Designing a minibinder against an IclR-type protein

The target is an HTH iclR-type domain-containing protein from Candidatus Accumulibacter, possibly just one domain of it.

Target sequence: MNTPPEASHNAAQLRLMDVLRALAGNEVFGRRLVDIAAEVGKPEPTVLRDLECLESKGWATRDAAKLWRLGQEPVQIAVQFFYGLRQAQARVAEVEQRYTRQPD

Starting binder, 88 residues: NSEEEKEELKTLLLSILLQLARMYFRGDSEEEQMEFLEKAAEYYEVPEKFVELLKEFIEKINGTETITEAIDVIIEYIDKLIEAVEAQ

Predicted complex (target, then binder):
Amino acid sequence: MNTPPEASHNAAQLRLMDVLRALAGNEVFGRRLVDIAAEVGKPEPTVLRDLECLESKGWATRDAAKLWRLGQEPVQIAVQFFYGLRQAQARVAEVEQRYTRQPD
Amino acid sequence: NSEEEKEELKTLLLSILLQLARMYFRGDSEEEQMEFLEKAAEYYEVPEKFVELLKEFIEKINGTETITEAIDVIIEYIDKLIEAVEAQ
Repeated sequence: MNTPPEASHNAAQLRLMDVLRALAGNEVFGRRLVDIAAEVGKPEPTVLRDLECLESKGWATRDAAKLWRLGQEPVQIAVQFFYGLRQAQARVAEVEQRYTRQPD
Repeated sequence: NSEEEKEELKTLLLSILLQLARMYFRGDSEEEQMEFLEKAAEYYEVPEKFVELLKEFIEKINGTETITEAIDVIIEYIDKLIEAVEAQ
């Protein structure tokens, strides 16, 4: 199968995103390097460098069994997303109350 | 150290919570959610008090009627898990 090469000026950055997506597919338990590399379709040394890059910024982590999973940065971002939804809900409720407020 | 251990525990518990929320929204049953929690708790040796909180979360989110209610339950248990870790 011939897939056109990515015409992106940042092929390494696009590969990094593929590695990150592969981590998301194994939620909490993690994956071996060999399995991640097979899914991404790249050599293990290349994917290991990507994982170490992610690890340096807290986006990936590995346990003593060499299983890789999402690190604390994506978890913290997800938590902030939920707090943001609460704030948005509160703002909508405030606007509705202001425009539907009954005179005493 | 104790602070780093708390941060690692918070990350683990929140990861489990977020996966349970994902399971709920994609239509997995409460039984499937409970099975996942039991496996994760065994694998990571999660202390019983946190497992109890996560079981409460499963029961509460499956009792919700709207997406807004489900989101409120998620936020409630994010706070509860963080507070429980910090109280150690």

The site combines a target loop (Glu27, Val28, Phe29), nearby strand residues (Asp63, Arg69) and a helical stretch from Gln72 to Gln89. All structures and binding changes here are computed, not measured. Each candidate is compared with the parent sequence, the best design so far. Mutations are always in the binder, and target residues are marked as such.

1. Q: Which is predicted to bind more tightly, the Arg22Gln, Tyr43Val, Asp79Glu candidate or the parent sequence? A: The parent sequence. In helix 4, Asp79 hydrogen-bonds to target Tyr83 and forms a salt bridge with target Arg86, whereas the longer Glu79 only grazes them. Val43 keeps the contact with target Phe29, and Gln22 loses a faint one with target Ala24. The lost polar bonds may matter, but no mutation is isolated.

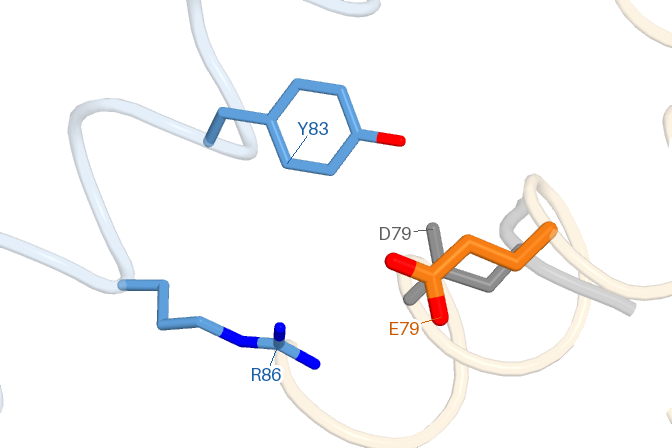
Asp79Glu beside target Tyr83 and Arg86, with the old side chain gray, the new one orange and target residues blue. In every panel, a dashed line is a polar contact in that particular model; the discussion ignores those that don't recur across predictions.

2. Q: If Leu12Phe, Leu18Ile and Ala40Val were the only differences, would predicted binding stay the same? A: No, it would decrease. Leu18 in helix 1 rests against target Ala78 and Phe82, but Ile18 reaches only Ala78, and several neighboring contacts disappear. Phe12 and Val40 keep their predecessors' partners. Altered shape may loosen the hydrophobic fit, though the three share responsibility.

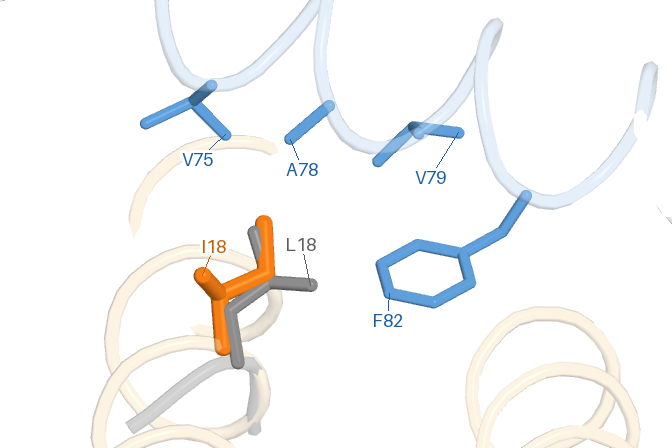
Leu18Ile with target Val75, Ala78, Val79 and Phe82.

3. Q: What is the expected impact of Tyr44Trp on binding? A: Negligible, most likely. Both aromatic residues hydrogen-bond from helix 2 to the backbone of target Val28. Tryptophan trades packing against target Val28 and Phe29 for target Arg69, apparently an even exchange. Tyr44 stays.

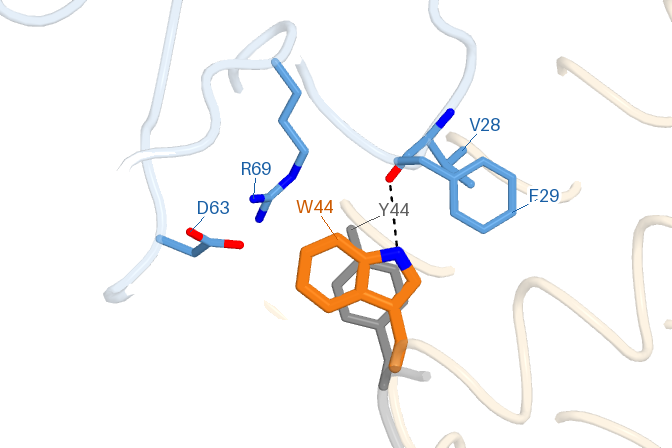
Tyr44Trp with target Val28, Phe29, Asp63 and Arg69.

4. Q: Does predicted binding survive Gln19Pro intact? A: No, it weakens. Gln19 only brushes target Glu27 and Val28, while proline sits against Glu27. Proline may distort helix 1, and it puts a nonpolar side chain beside a charge.

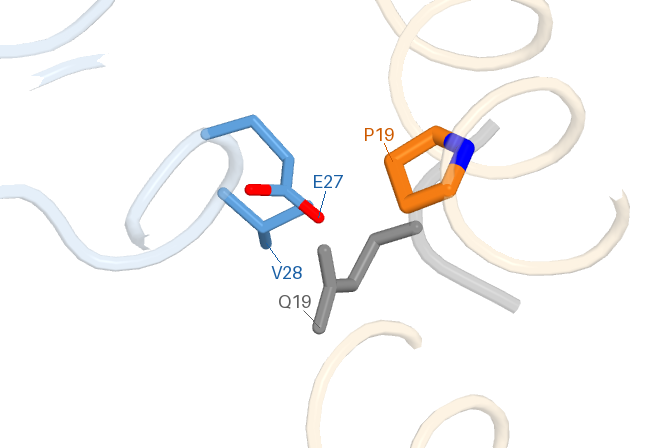
Gln19Pro with target Glu27 and Val28.

5. Q: Is binding predicted to be better or worse after Leu12Met, Ile75Met and Ile78Thr? A: Far worse, and no reliable complex emerges. In the parent sequence, Leu12 is peripheral, but Ile75 and Ile78 together cover target Val79, Phe82, Tyr83 and Arg86. A longer chain and a small polar one plausibly disrupt that patch, although their effects cannot be separated.

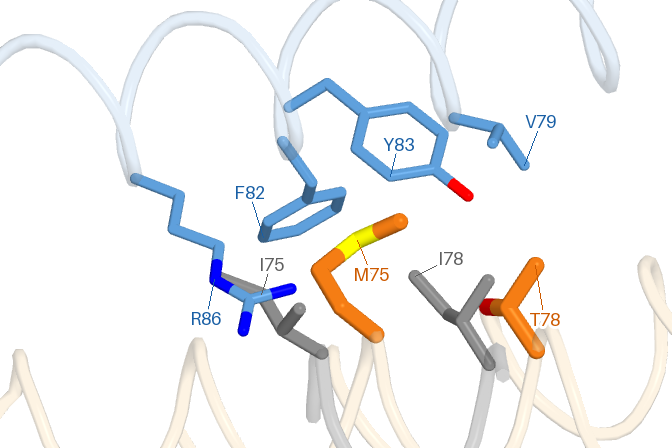
Ile75Met and Ile78Thr with target Val79, Phe82, Tyr83 and Arg86.

6. Q: Which should bind more tightly, the Thr68Ala candidate or the parent sequence? A: Neither; their predictions look equivalent. Thr68 in helix 4 just skims target Gln89, and alanine has no lasting partner, suggesting that this edge contact contributes little. Thr68 stays.

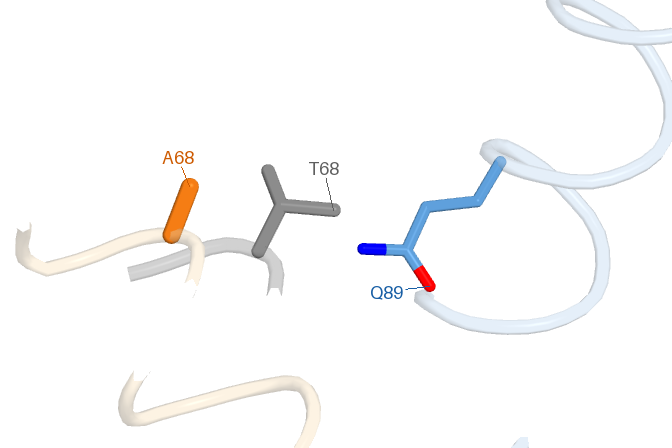
Thr68Ala with target Gln89.

7. Q: With Leu18Pro as the only change, would predicted binding stay the same? A: No, it would fall sharply, and the binder's placement becomes uncertain. Proline probably cannot replace leucine against target Ala78 and Phe82. Lacking a backbone NH, it may also kink helix 1.

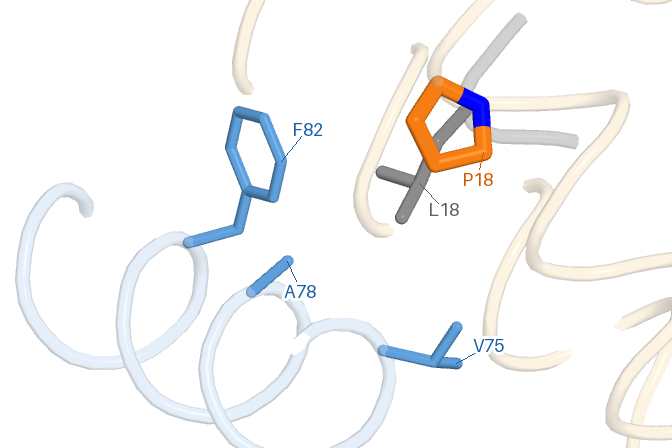
Leu18Pro with target Val75, Ala78 and Phe82.

8. Q: How would you describe the predicted impact of Ile82His? A: Negative, most likely. Both side chains lie at the fringe of target Tyr83, so the contacts do not explain the loss. A polar ring may suit this part of helix 4 less than a hydrophobic chain.

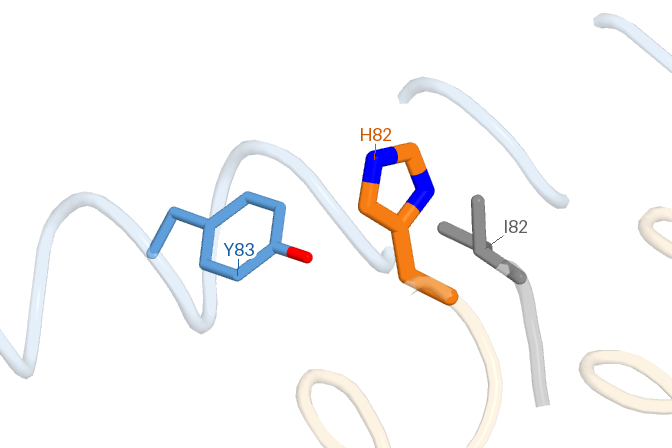
Ile82His with target Tyr83.

9. Q: Is binding expected to survive Ala40Lys intact? A: No, it weakens greatly. Ala40 in helix 2 nestles against target Phe29. Lysine keeps that contact and adds target Val28, while binder Ile71 gains target Phe82. A long, charged chain probably fits poorly against these nonpolar loop residues, despite the extra contacts.

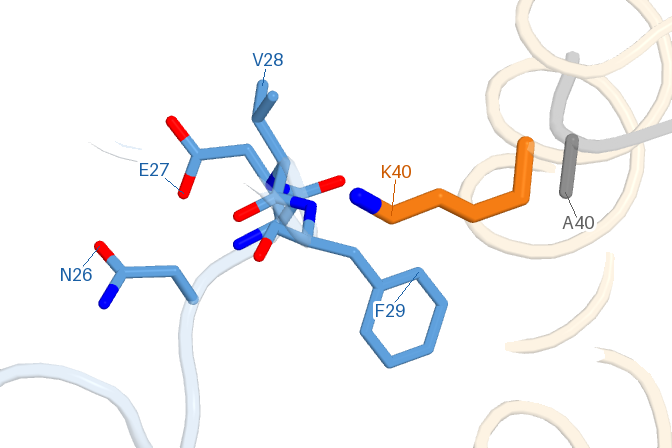
Ala40Lys with target Asn26, Glu27, Val28 and Phe29.

10. Q: Would the binder be predicted to bind better or worse after Ile75His? A: Much worse. Isoleucine contacts target Phe82, Tyr83 and Arg86. Histidine gains a hydrogen bond to Arg86 but lets go of Phe82, and binder Asp79 loses its salt bridge. One new bond seems poor compensation for the lost packing and charge pairing.

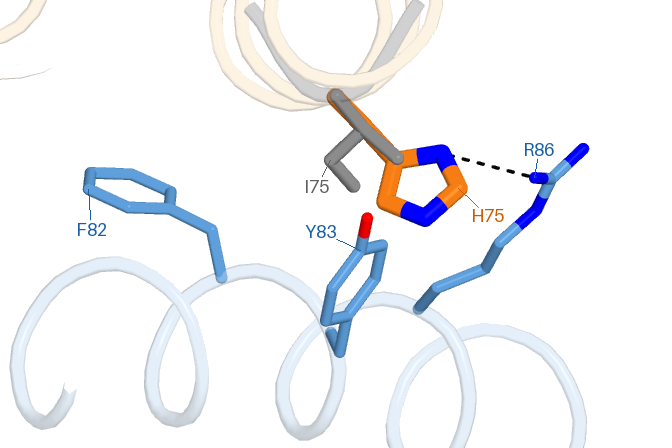
Ile75His with target Phe82, Tyr83 and Arg86.

11. Q: Which has the tighter predicted binding, the Leu18Asn candidate or the parent sequence? A: The parent sequence, by far. The candidate has no dependable bound position. Asparagine is near leucine in size but polar, which suggests that target Ala78 and Phe82 need a hydrophobic partner.

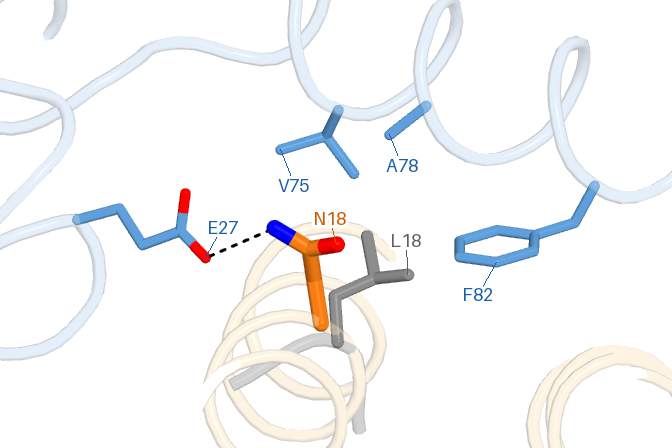
Leu18Asn with target Glu27, Val75, Ala78 and Phe82.

12. Q: If Ile75Val were the only difference, would predicted binding stay the same? A: No, it would increase. Valine, one carbon smaller, still meets target Phe82, Tyr83 and Arg86. Binder Leu14 loses target Val75 and binder Ile78 loses target Phe82, so the contacts do not explain the gain; perhaps the compact chain seats more easily. This becomes the parent sequence.

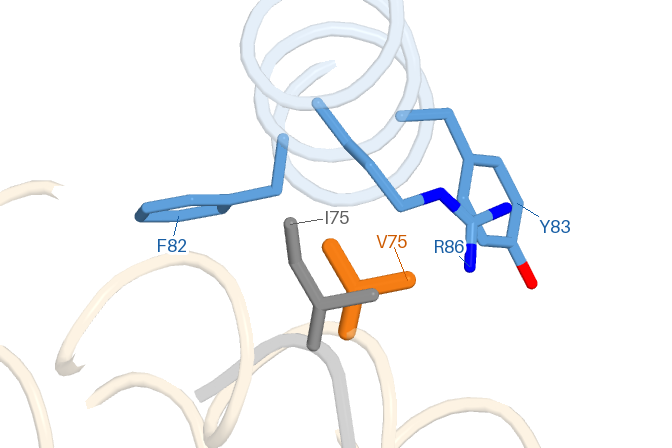
Ile75Val with target Phe82, Tyr83 and Arg86.

13. Q: What impact is Ile82Leu expected to have on binding? A: Negligible, most likely. Leucine, like isoleucine, hardly reaches target Tyr83. Alongside the histidine result, this suggests that hydrophobic character matters more here than exact shape. Ile82 stays.

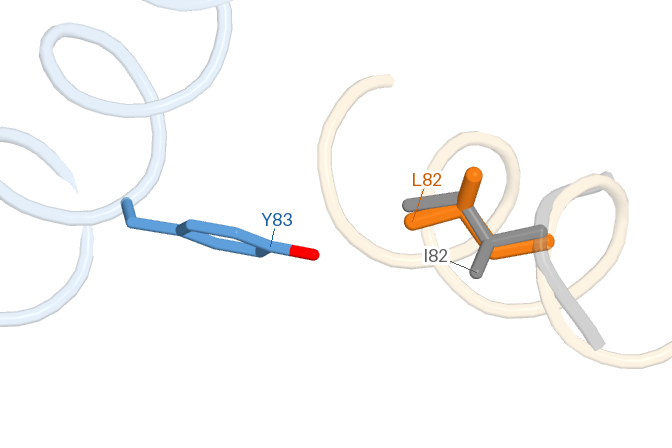
Ile82Leu with target Tyr83.

14. Q: Does predicted binding come through Tyr44Asp, Ile78Asp and Asp79Trp intact? A: No, it drops steeply, leaving no trustworthy complex. Aspartates replace the tyrosine on target Val28 and Phe29 and the isoleucine on target Val79 and Tyr83, while tryptophan cannot form Asp79's salt bridge. Any of these could be costly.

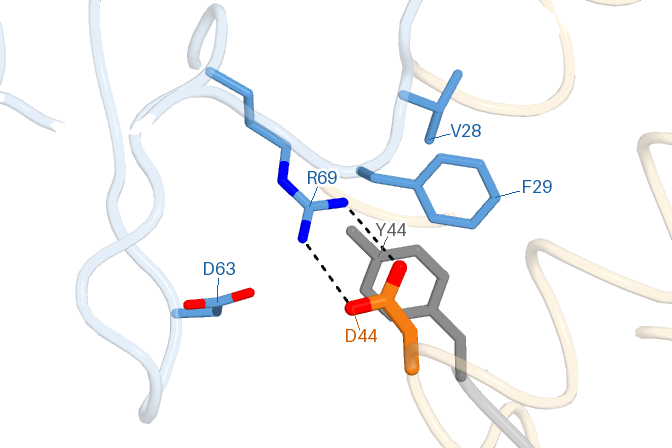
Tyr44Asp with target Val28, Phe29, Asp63 and Arg69.

15. Q: Is modelled binding better or worse after Thr11Ala, Tyr43His and Val75Lys? A: Far worse, with no clear docking position. In the parent sequence, Thr11 meets target Gln72, and Tyr43 lies against target Phe29 and hydrogen-bonds to target Asp63. Lys75 would bring positive charge beside target Phe82 and Arg86, a plausible but unisolated cause.

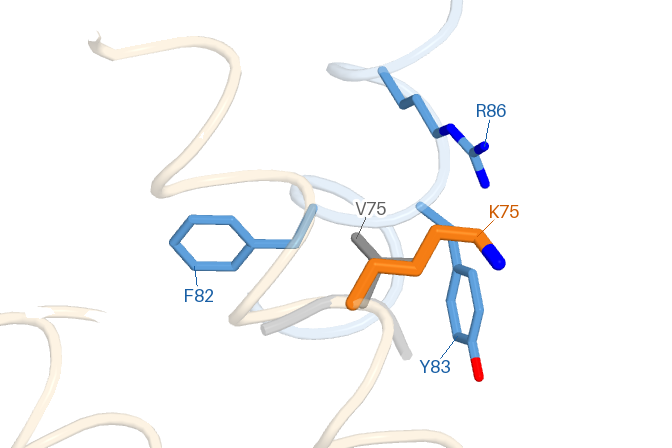
Val75Lys with target Phe82, Tyr83 and Arg86.

16. Q: Which is expected to bind more tightly, the Gln19Leu candidate or the parent sequence? A: The parent sequence. Gln19 now rests on target Glu27, and leucine adds target Val28. Since proline also fares worse, a polar side chain may be preferable beside this acidic residue.

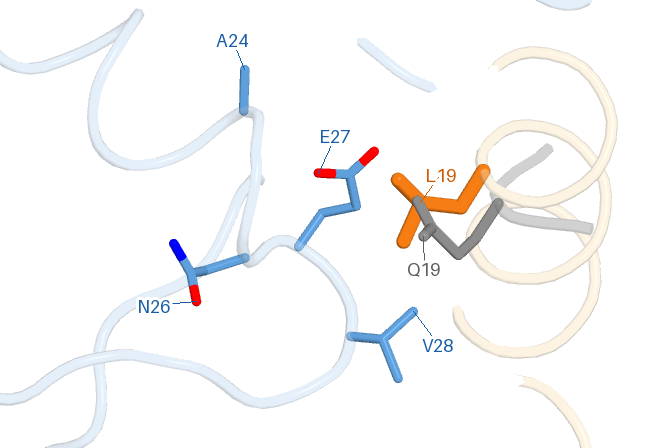
Gln19Leu with target Ala24, Asn26, Glu27 and Val28.

17. Q: Would predicted binding stay the same with Ser15Thr, Arg22Lys and Phe36Leu? A: No, it would increase. In helix 1, Ser15 only grazes the target, whereas Thr15, with an added methyl, packs against target Glu27 and Val28. Lys22 replaces arginine's faint contacts with a salt bridge to that Glu27. Leu36 keeps target Phe29 but releases target Val28. A closer grip on the loop may explain the gain, though no single mutation can be credited. All three enter the parent sequence.

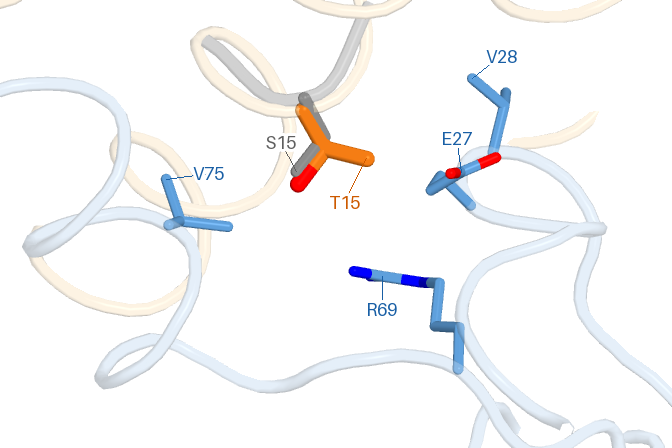
Ser15Thr with target Glu27, Val28, Arg69 and Val75.

18. Q: How would you describe the predicted impact of Leu14Gln, Ile16Ser and Leu18Ala? A: Strongly negative, most likely. Gln14 keeps target Val75 but loses target Val79, Ala18 no longer holds target Ala78 or Phe82, and position 16 remains marginal. Binder Lys22 and Lys39 gain contacts, but these apparently cannot offset the combined thinning of helix 1's hydrophobic face.

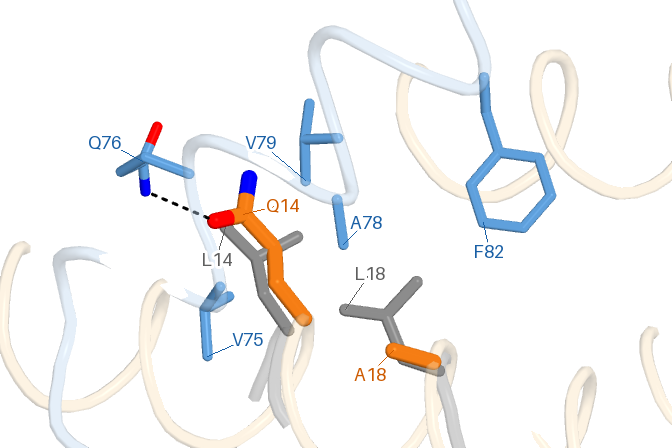
Leu14Gln and Leu18Ala with target Val75, Gln76, Ala78, Val79 and Phe82.

The best design is candidate 17, carrying Ser15Thr, Arg22Lys, Phe36Leu and Ile75Val. It is predicted to bind far better than the start, with a confidently modelled interface.

Final sequence: NSEEEKEELKTLLLTILLQLAKMYFRGDSEEEQMELLEKAAEYYEVPEKFVELLKEFIEKINGTETITEAIDVIVEYIDKLIEAVEAQ

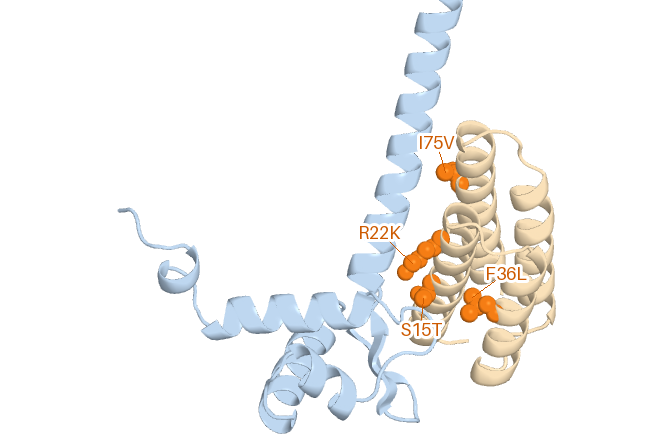
The final complex, with the target pale blue, the binder pale orange and side chains that differ from the start as orange spheres.

Against the target's helical stretch, the predictions favor hydrophobic side chains: binder Leu14 on target Val75 and Val79, Leu18 on target Ala78 and Phe82, and Ile71, Ile74, Val75 and Ile78 along the adjoining surface. Binder position 75 does best with compact valine, and position 82 accepts isoleucine or leucine. Binder Asp79 retains its hydrogen bond to target Tyr83, though its salt bridge is absent from the final model.

At the target loop, they favor small binder Ala40 against target Phe29, flanked by Leu36 and Tyr43, and an aromatic hydrogen-bond donor at binder position 44 for the backbone of target Val28. Polar Gln19 is preferred, and Thr15 and Lys22 beside target Glu27 are supported as a set with Leu36.

The predictions argue against proline at binder positions 18 and 19, leucine at 19, asparagine at 18, lysine at 40, and histidine at 75 or 82. Added contacts seem to be no substitute for side chains that match the target's shape and polarity.